# Design review: a nanobody against RecX

The target was the regulatory protein RecX from Muribaculaceae, possibly a single domain of it. RecX proteins are known as regulators of the bacterial recombinase RecA.

Target sequence: MEKLRGWGIAGHKAETIVQHLVDTRFIDDSRYARAFVSDKYRYARWGRIKIIQALRLKRIDRDLIDEALAEEIDDETYIANLCALLRAKCRTIGMAETEPDHIARQKLIRFAAGRGYEPSLIMELVRDPDYWMDSDGTD

The site was a largely helical surface where acidic side chains lay among aliphatic and aromatic ones. The binder was a 117-residue nanobody, numbered here sequentially rather than by an antibody scheme.

Starting sequence: EVQLVESGGGLVQPGGSLRLSCVGSGRSFIRYSMGWYRQAPGQEPEFLARISIVGTTDYADSVKGRFTISRDLAKSTVYLQMDYLKPEDTAVYYCNAYDVLLGTDAWGQGTQVTVSS

The predicted pose of the binder on its target:
Amino acid sequence: MEKLRGWGIAGHKAETIVQHLVDTRFIDDSRYARAFVSDKYRYARWGRIKIIQALRLKRIDRDLIDEALAEEIDDETYIANLCALLRAKCRTIGMAETEPDHIARQKLIRFAAGRGYEPSLIMELVRDPDYWMDSDGTD
Amino acid sequence: EVQLVESGGGLVQPGGSLRLSCVGSGRSFIRYSMGWYRQAPGQEPEFLARISIVGTTDYADSVKGRFTISRDLAKSTVYLQMDYLKPEDTAVYYCNAYDVLLGTDAWGQGTQVTVSS
């Protein structure tokens, strides 16, 4: 922080300037966090855990991260994103059209966790593969 | 946190039917795996039926063929249709919502079902 100098009121002006800089940083960080969340959730299809980790490494305050997640992520789209990723992963490991065995389930869980998705959501989807493996043949 | 309110319980004769409803408030149902449980006096709680976030249903063997779980996402409501009721079905019936994003459960206060002549 750059020190200010002047007549004997330097300490009072410094407090005012520090508060303005703090306020400006929070506005900029809020804008950055919202844009980051929107981009990664929508296009990179990251889960919340990975987005949080990335924003923490950029020194964004946790409250701003939580606010951005709540404002930018639609739960229906978020769940659909994971379903699409799991479907594609099944095709990559040569496991289409059938219920995953124990080994395939572990690969799917590790893959989804690596994309930053919540364990409870992953387990719910992996337990019910028909939903995202096109159980009715229309996908 | 979602708040759950059950309704539709009551007194019914053996062989009769009841339809339980569980209305949720506070959050969209898209993220909840919904279930029905019951507990008779002096007995352990019993799982009955469950509908996953993707609509897949699962039933306890004791109620297969007699009970049907369903949901209406637009109304944030889950149902339990109970047919061919027996005295052994007498219990307090509870609605459960499992939040797949948080990994936590919410419970209703229960509704009494009594099957008696």
């Amino acid at each position: 922080m750059e020190k200010l100098r002047g007549w004997g009121i330097a300490g009072h002006k410094a407090e005012t300037i520090v508060q303005h800089l703090v306020d400006t940083r929070f506005i900029d960080d809020s804008r950055y966090a919202r844009a980051f969340v929107s981009d990664k959730y929508r296009y990179a299809r990251w889960g919340r855990i990975k987005i949080i980790q990335a924003l923490r490494l950029k020194r964004i305050d946790r409250d701003l991260i939580d606010e951005a997640l709540a404002e930018e992520i639609d739960d229906e789209t978020y769940i659909a994103n994971l379903c699409a990723l799991l479907r594609a992963k099944c095709r990559t490991i040569g496991m289409a059209e059938t219920e995953p065995d124990h080994i395939a389930r572990q690969k799917l869980i590790r893959f989804a966790a690596g994309r930053g998705y919540e364990p409870s959501l992953i387990m719910e989807l992996v337990r019910d593969p028909d939903y995202w493996m096109d159980s009715d043949g229309t996908d | 946190e979602v708040q759950l309110v059950e309704s539709g319980g009551g007194l019914v004769q053996p062989g009769g039917s009841l339809r339980l409803s569980c209305v949720g408030s506070g959050r969209s149902f898209i993220r909840y795996s919904m279930g029905w449980y019951r507990q008779a006096p002096g007995q352990e709680p019993e799982f009955l039926a469950r509908i996953s976030i993707v609509g897949t249903t699962d039933y306890a063997d004791s109620v297969k063929g007699r009970f049907t779980i369903s949901r209406d996402l637009a109304k944030s409501t889950v149902y339990l249709q109970m047919d061919y009721l027996k005295p052994e079905d007498t219990a307090v019936y509870y609605c459960n919502a499992y939040d797949v994003l948080l990994g936590t459960d919410a419970w209703g206060q229960g509704t009494q079902v009594t099957v008696s002549s």

At the start, CDR1 rested I30 against target E76 and formed a salt bridge from R31 to target D75. In CDR2, I53 met target E124, V54 met target D128 and Y131, and T56 also reached target D128. In CDR3, V100 made backbone hydrogen bonds to target S120 and L121, while L101 lay against target Y78 and L121.

All structures and binding effects described here were computed, and none was measured. Each variant was made from, and compared with, the best design up to that point, called the template.

## CDR3 and CDR1 along target S120, E124 and D75

Y98E with V100L, both in CDR3, was likely a setback. Binder L100 still lay against target L121 and E124 but lacked valine's backbone hydrogen bonds to target S120 and L121. Binder Y98 had grazed target S120 and E124, whereas the glutamate grazed only S120. A new backbone hydrogen bond from binder I53 to target E124 did not make up the difference. The longer leucine may have displaced the loop, though an added negative charge near an acidic surface could also have hurt.

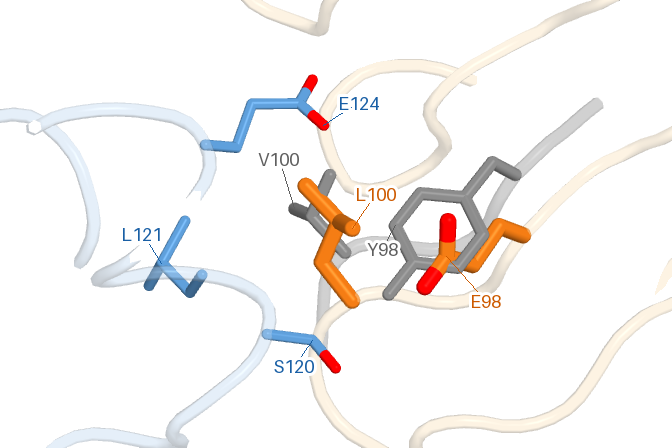
V100L and Y98E beside target S120, L121 and E124, with old side chains in gray, new ones in orange and target residues in blue. Only one of the repeated predictions is pictured each time, with dashes for its possible hydrogen bonds; the discussion ignores those that don't recur across predictions.

Modeling suggested that R31H in CDR1 with Y98K in CDR3 greatly loosened binding relative to the template. The variant could not be placed reliably on the target, so its contacts were unknown. Histidine is shorter than arginine and mostly neutral, so it probably could not sustain the salt bridge to target D75. The lysine's share of the loss could not be separated out.

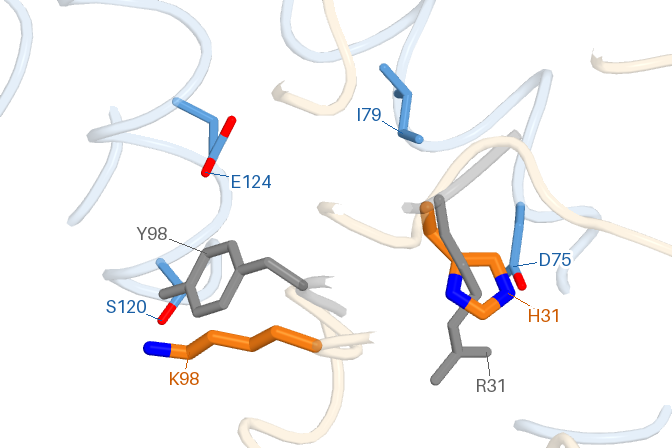
R31H and Y98K with target D75, I79, S120 and E124.

The V100Y variant was predicted to lose much of its affinity. Valine had sat against target L121 and E124 with its backbone bonded to the target, and with tyrosine no dependable complex emerged. This single mutation suggested that a residue held so close had no room for an aromatic ring, in keeping with the leucine variant. The starting design remained the template.

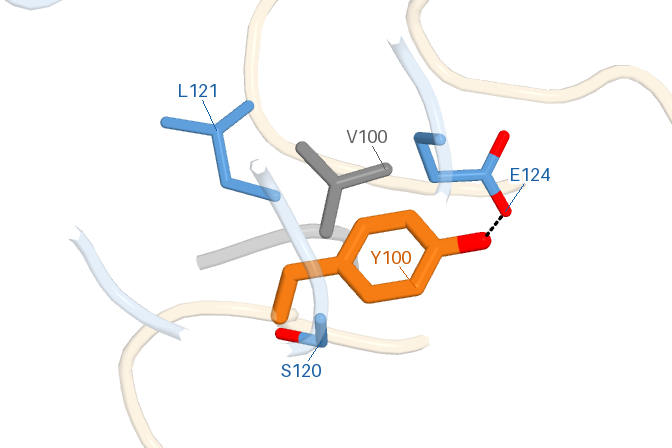
V100Y with target S120, L121 and E124.

S33A in CDR1 was evaluated, and this binder was expected to bind more strongly than the template. Serine and alanine alike only brushed target E124, but binder Y98 now settled against that glutamate. Replacing the hydroxyl-bearing side chain with a methyl may have helped the neighboring loops fit together, since the contacts of position 33 itself did not explain the gain. S33A was carried forward.

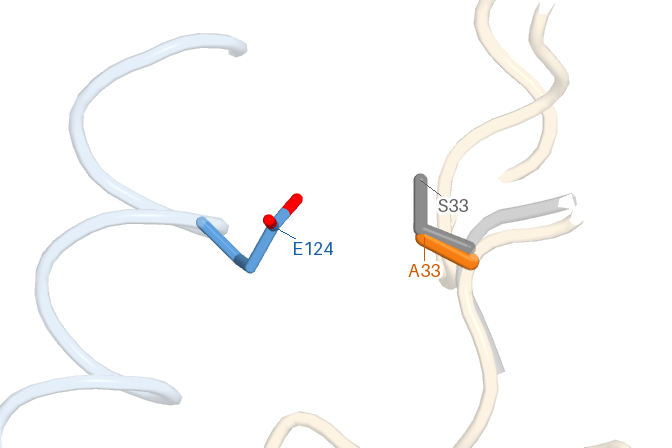
S33A beside target E124.

A33G in CDR1 with L101Y in CDR3 was likely a step backward. Glycine gave up the light touch on target E124. Binder L101 had lain against target Y78 and L121, whereas the tyrosine met target R48, D75 and Y78 and hydrogen-bonded to D75. Hydrogen bonds also appeared from binder T56 to target D128 and from the binder G103 backbone to target S120, but binder R31 lost its salt bridge. Tyrosine may have competed with it for target D75, or glycine may have made CDR1 too flexible.

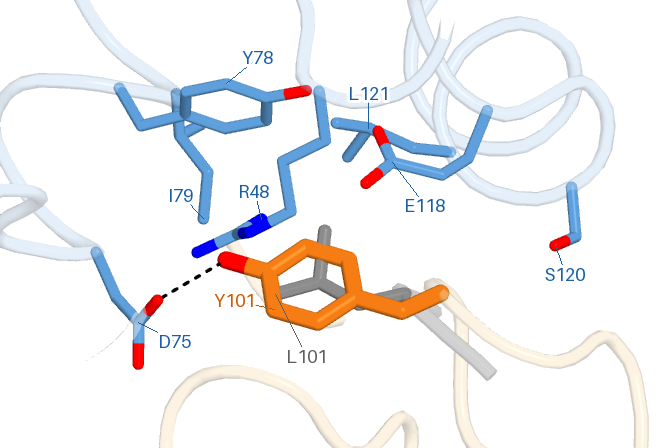
L101Y among target R48, D75, Y78 and L121.

## CDR2 near target D128 and the middle of CDR3

The modeled complex suggested that T56R in CDR2 with L101I in CDR3 tightened binding. Threonine had simply rested on target D128, while arginine formed a salt bridge with it and also lay against target Y131. A long, positive side chain plausibly suited an acid beside an aromatic ring.

Binder I101 kept the contact with target Y78, exchanged target L121 for E118 and added a backbone hydrogen bond to target S120. Elsewhere, binder I30 reached target D75, and binder R31 came close to the like-charged target R48. Neither mutation could be credited alone, and both joined S33A in the template.

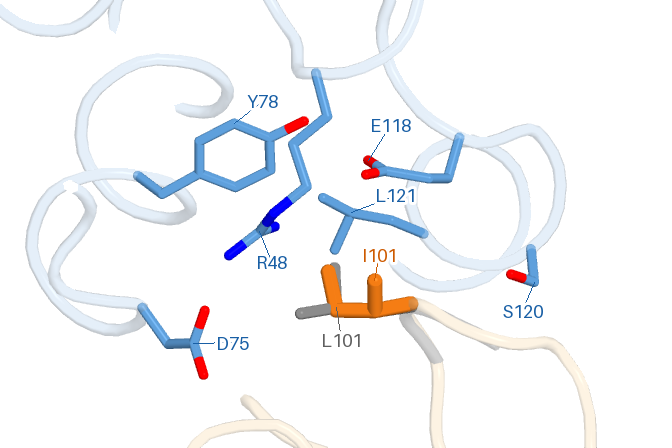
L101I among target Y78, E118, S120 and L121.

The D99Q variant, altered in CDR3, suffered a large drop in predicted affinity. Binder D99 had made no lasting contact with the target, yet its replacement left the nanobody without a credible placement. Interface contacts did not account for this, although the aspartate may have helped to shape the loop.

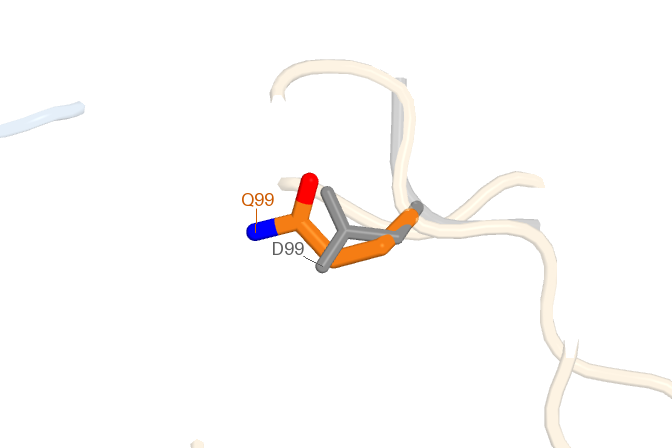
D99Q, with no target residue near enough to be drawn.

D99G was evaluated next, and this binder was computed to bind far more weakly than the template. Again the complex was too uncertain to read. Since neither a neutral amide nor a flexible glycine could stand in, the carboxylate probably served a structural role within the nanobody. The template kept D99.

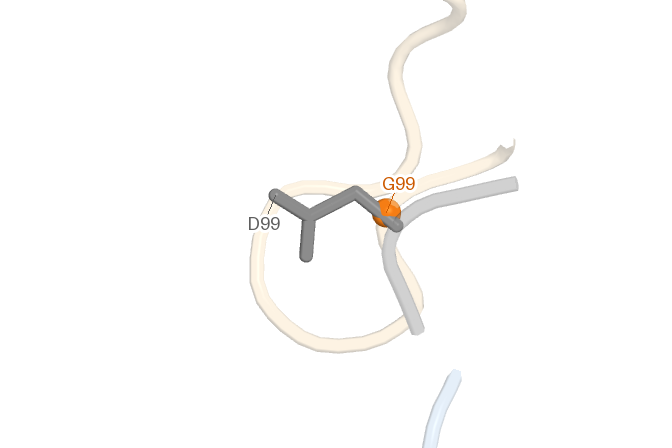
D99G, with no target residue within drawing distance.

## The loops facing target Y131, E76 and L121

G55S in CDR2 with L102F in CDR3 was likely detrimental. Serine lost glycine's faint contact with target Y131, and phenylalanine, like leucine, only skimmed target S120. Binder R31 and I53 gained contact with target D75 and E124, respectively, but binder R56 came off target Y131 and binder Y98 came off target E124. The larger ring found nothing new to cover, and either mutation might have shifted the loops.

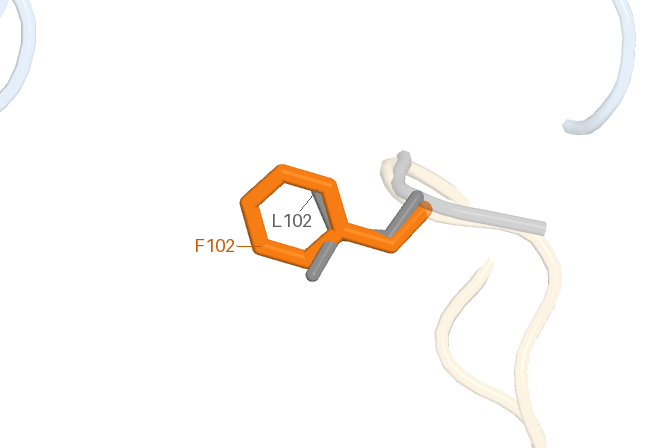
L102F, with no target residue close enough to appear.

The model indicated that I30K in CDR1 loosened binding compared with the template. Isoleucine had lain against target D75 and E76, whereas lysine met only E76 and formed a salt bridge with it. Binder I53 gained contact with target E124, but binder R56 and Y98 again withdrew from target Y131 and E124. The new charge pair, perhaps weakened by exposure to water, apparently did not repay the lost packing.

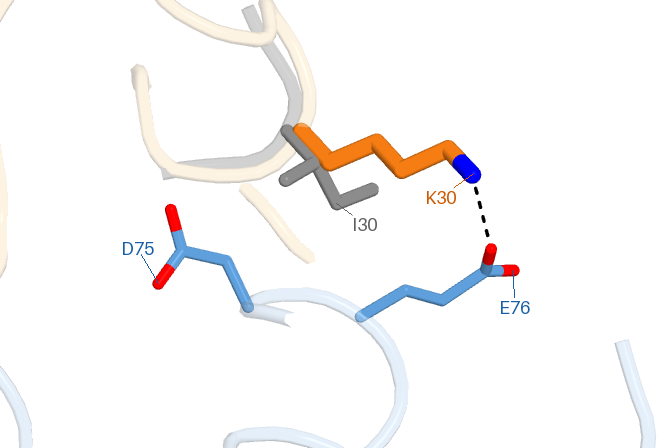
I30K beside target D75 and E76.

The variant carrying V54L in CDR2 and V100A in CDR3 was predicted to gain affinity. In the template, binder V54 had reached only target Y131, while leucine extended across target L125, Y131 and W132, a hydrophobic patch suited to a longer nonpolar side chain. Binder A100 preserved valine's backbone hydrogen bonds and its contacts with target L121 and E124. The new contacts pointed to leucine as the source of the gain, but neither mutation was tested alone. Both entered the template.

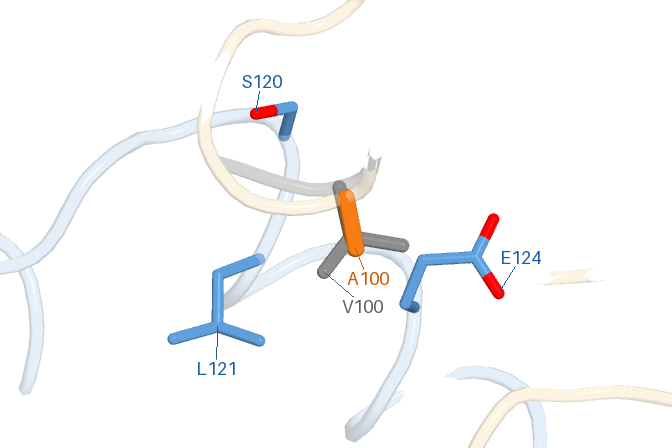
V100A with target S120, L121 and E124.

G55I in CDR2 with I101E in CDR3 was evaluated, and the binder was expected to bind much more weakly than the template. No trustworthy arrangement of the complex was found. Binder I101 had rested on target Y78 and E118, so a glutamate there would probably have faced a like charge. Binder G55 had only brushed target Y131, but a branched side chain could have strained its turn.

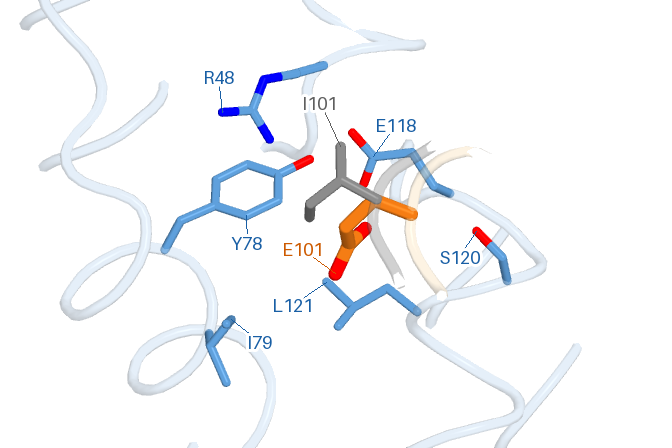
I101E, overlaid on the earlier design's pose, with target Y78, E118, S120 and L121.

## CDR2 and CDR1 around target L125, E124 and D75

L54H in CDR2 was likely a setback. Histidine stayed against target L125 and Y131 but no longer reached target W132. Binder I53 also lost target L125, and binder Y98 lost target E124. Made on its own, this mutation supported the inference that the patch preferred an aliphatic side chain to a polar ring.

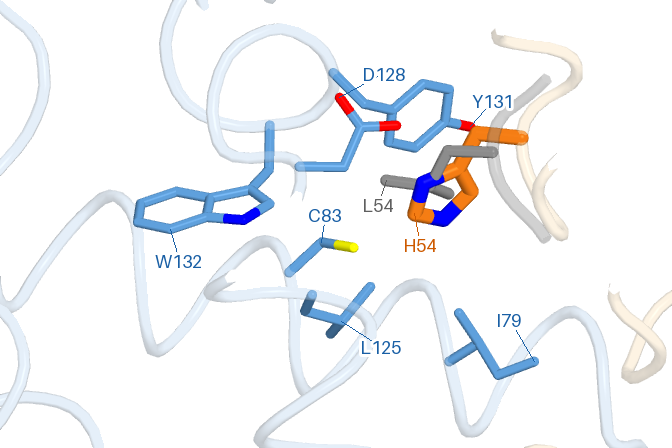
L54H among target L125, D128, Y131 and W132.

Modeling suggested that A33L in CDR1 with R50L in CDR2 sharply weakened binding. The variant had no reliable position on the target. In the template, binder R50 had formed a salt bridge with target E124 despite lying near target R127, and binder A33 had lightly touched the same glutamate. Losing the charge pair, crowding position 33, or both could have been responsible.

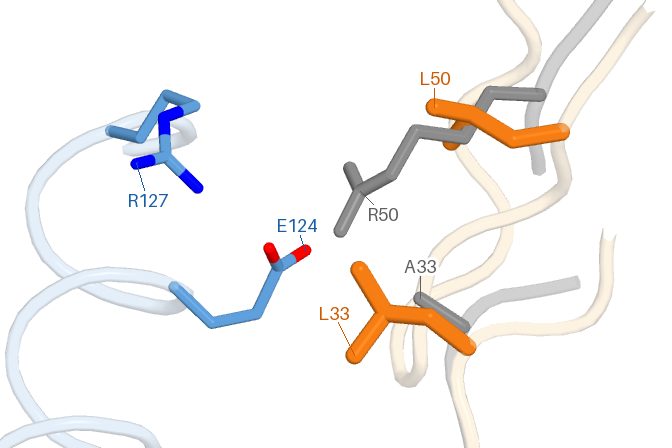
R50L and A33L beside target E124 and R127.

The variant with I30Y in CDR1 and R50W in CDR2 lost a great deal of predicted affinity. Its binding geometry could not be established. Tryptophan could not have replaced the salt bridge from binder R50 to target E124, and tyrosine may have fitted poorly where isoleucine had met target D75 and E76. Both variants lacking R50 fared badly, which implicated the arginine without isolating it.

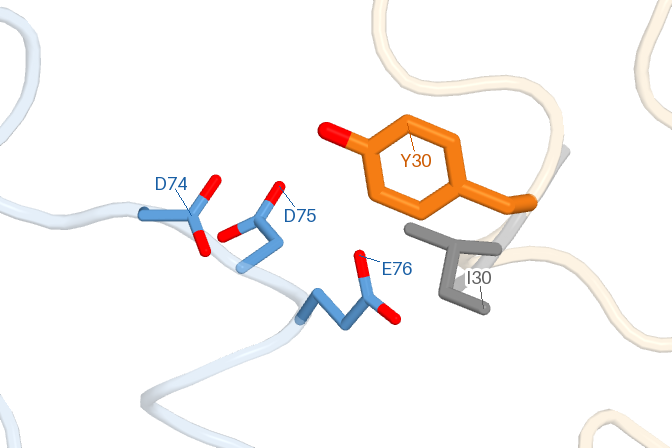
I30Y, overlaid on the earlier design's pose, with target D74, D75 and E76.

## The whole interface

The best design carried S33A, V54L, T56R, V100A and L101I. It was predicted to bind far better than the starting nanobody, and its interface was modeled with confidence.

Final sequence: EVQLVESGGGLVQPGGSLRLSCVGSGRSFIRYAMGWYRQAPGQEPEFLARISILGRTDYADSVKGRFTISRDLAKSTVYLQMDYLKPEDTAVYYCNAYDAILGTDAWGQGTQVTVSS

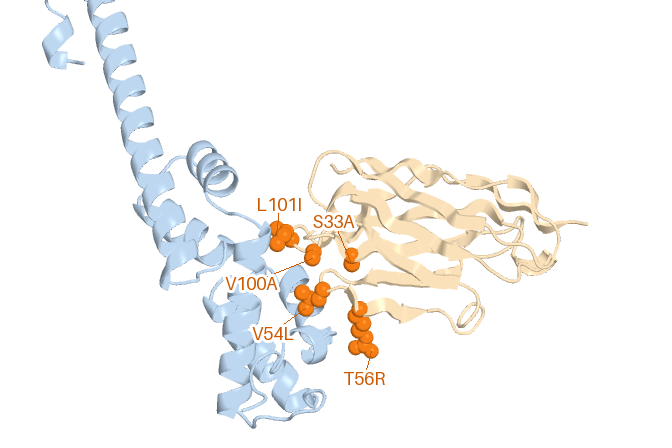
The final complex, with the target in pale blue, the binder in pale orange and the side chains that differ from the start as orange spheres.

The predictions favored a binder that met the target's acids with arginines: R31 for target D75, R50 for target E124 and R56 for target D128, which also hydrogen-bonded to binder S52. They favored aliphatic side chains on the hydrophobic surfaces, with binder I53 on target I79 and L125, binder L54 on target L125, Y131 and W132, and binder I101 on target Y78. CDR3 did best with a small residue at position 100, alanine or valine, whose backbone could bond to target S120 and L121. Binder I30, A33, Y98 and D99 completed the preferred set, the last despite having no steady target contact.

The clearest things to avoid were a bulky ring at binder position 100, histidine at 54, lysine at 30 and replacement of D99. Paired mutations also argued, less directly, against removing binder R31, R50 or G55, and against glycine or leucine at 33, a charge at 98, and tyrosine or glutamate at 101. A new hydrogen bond or salt bridge was not enough to improve predicted binding when established contacts elsewhere gave way.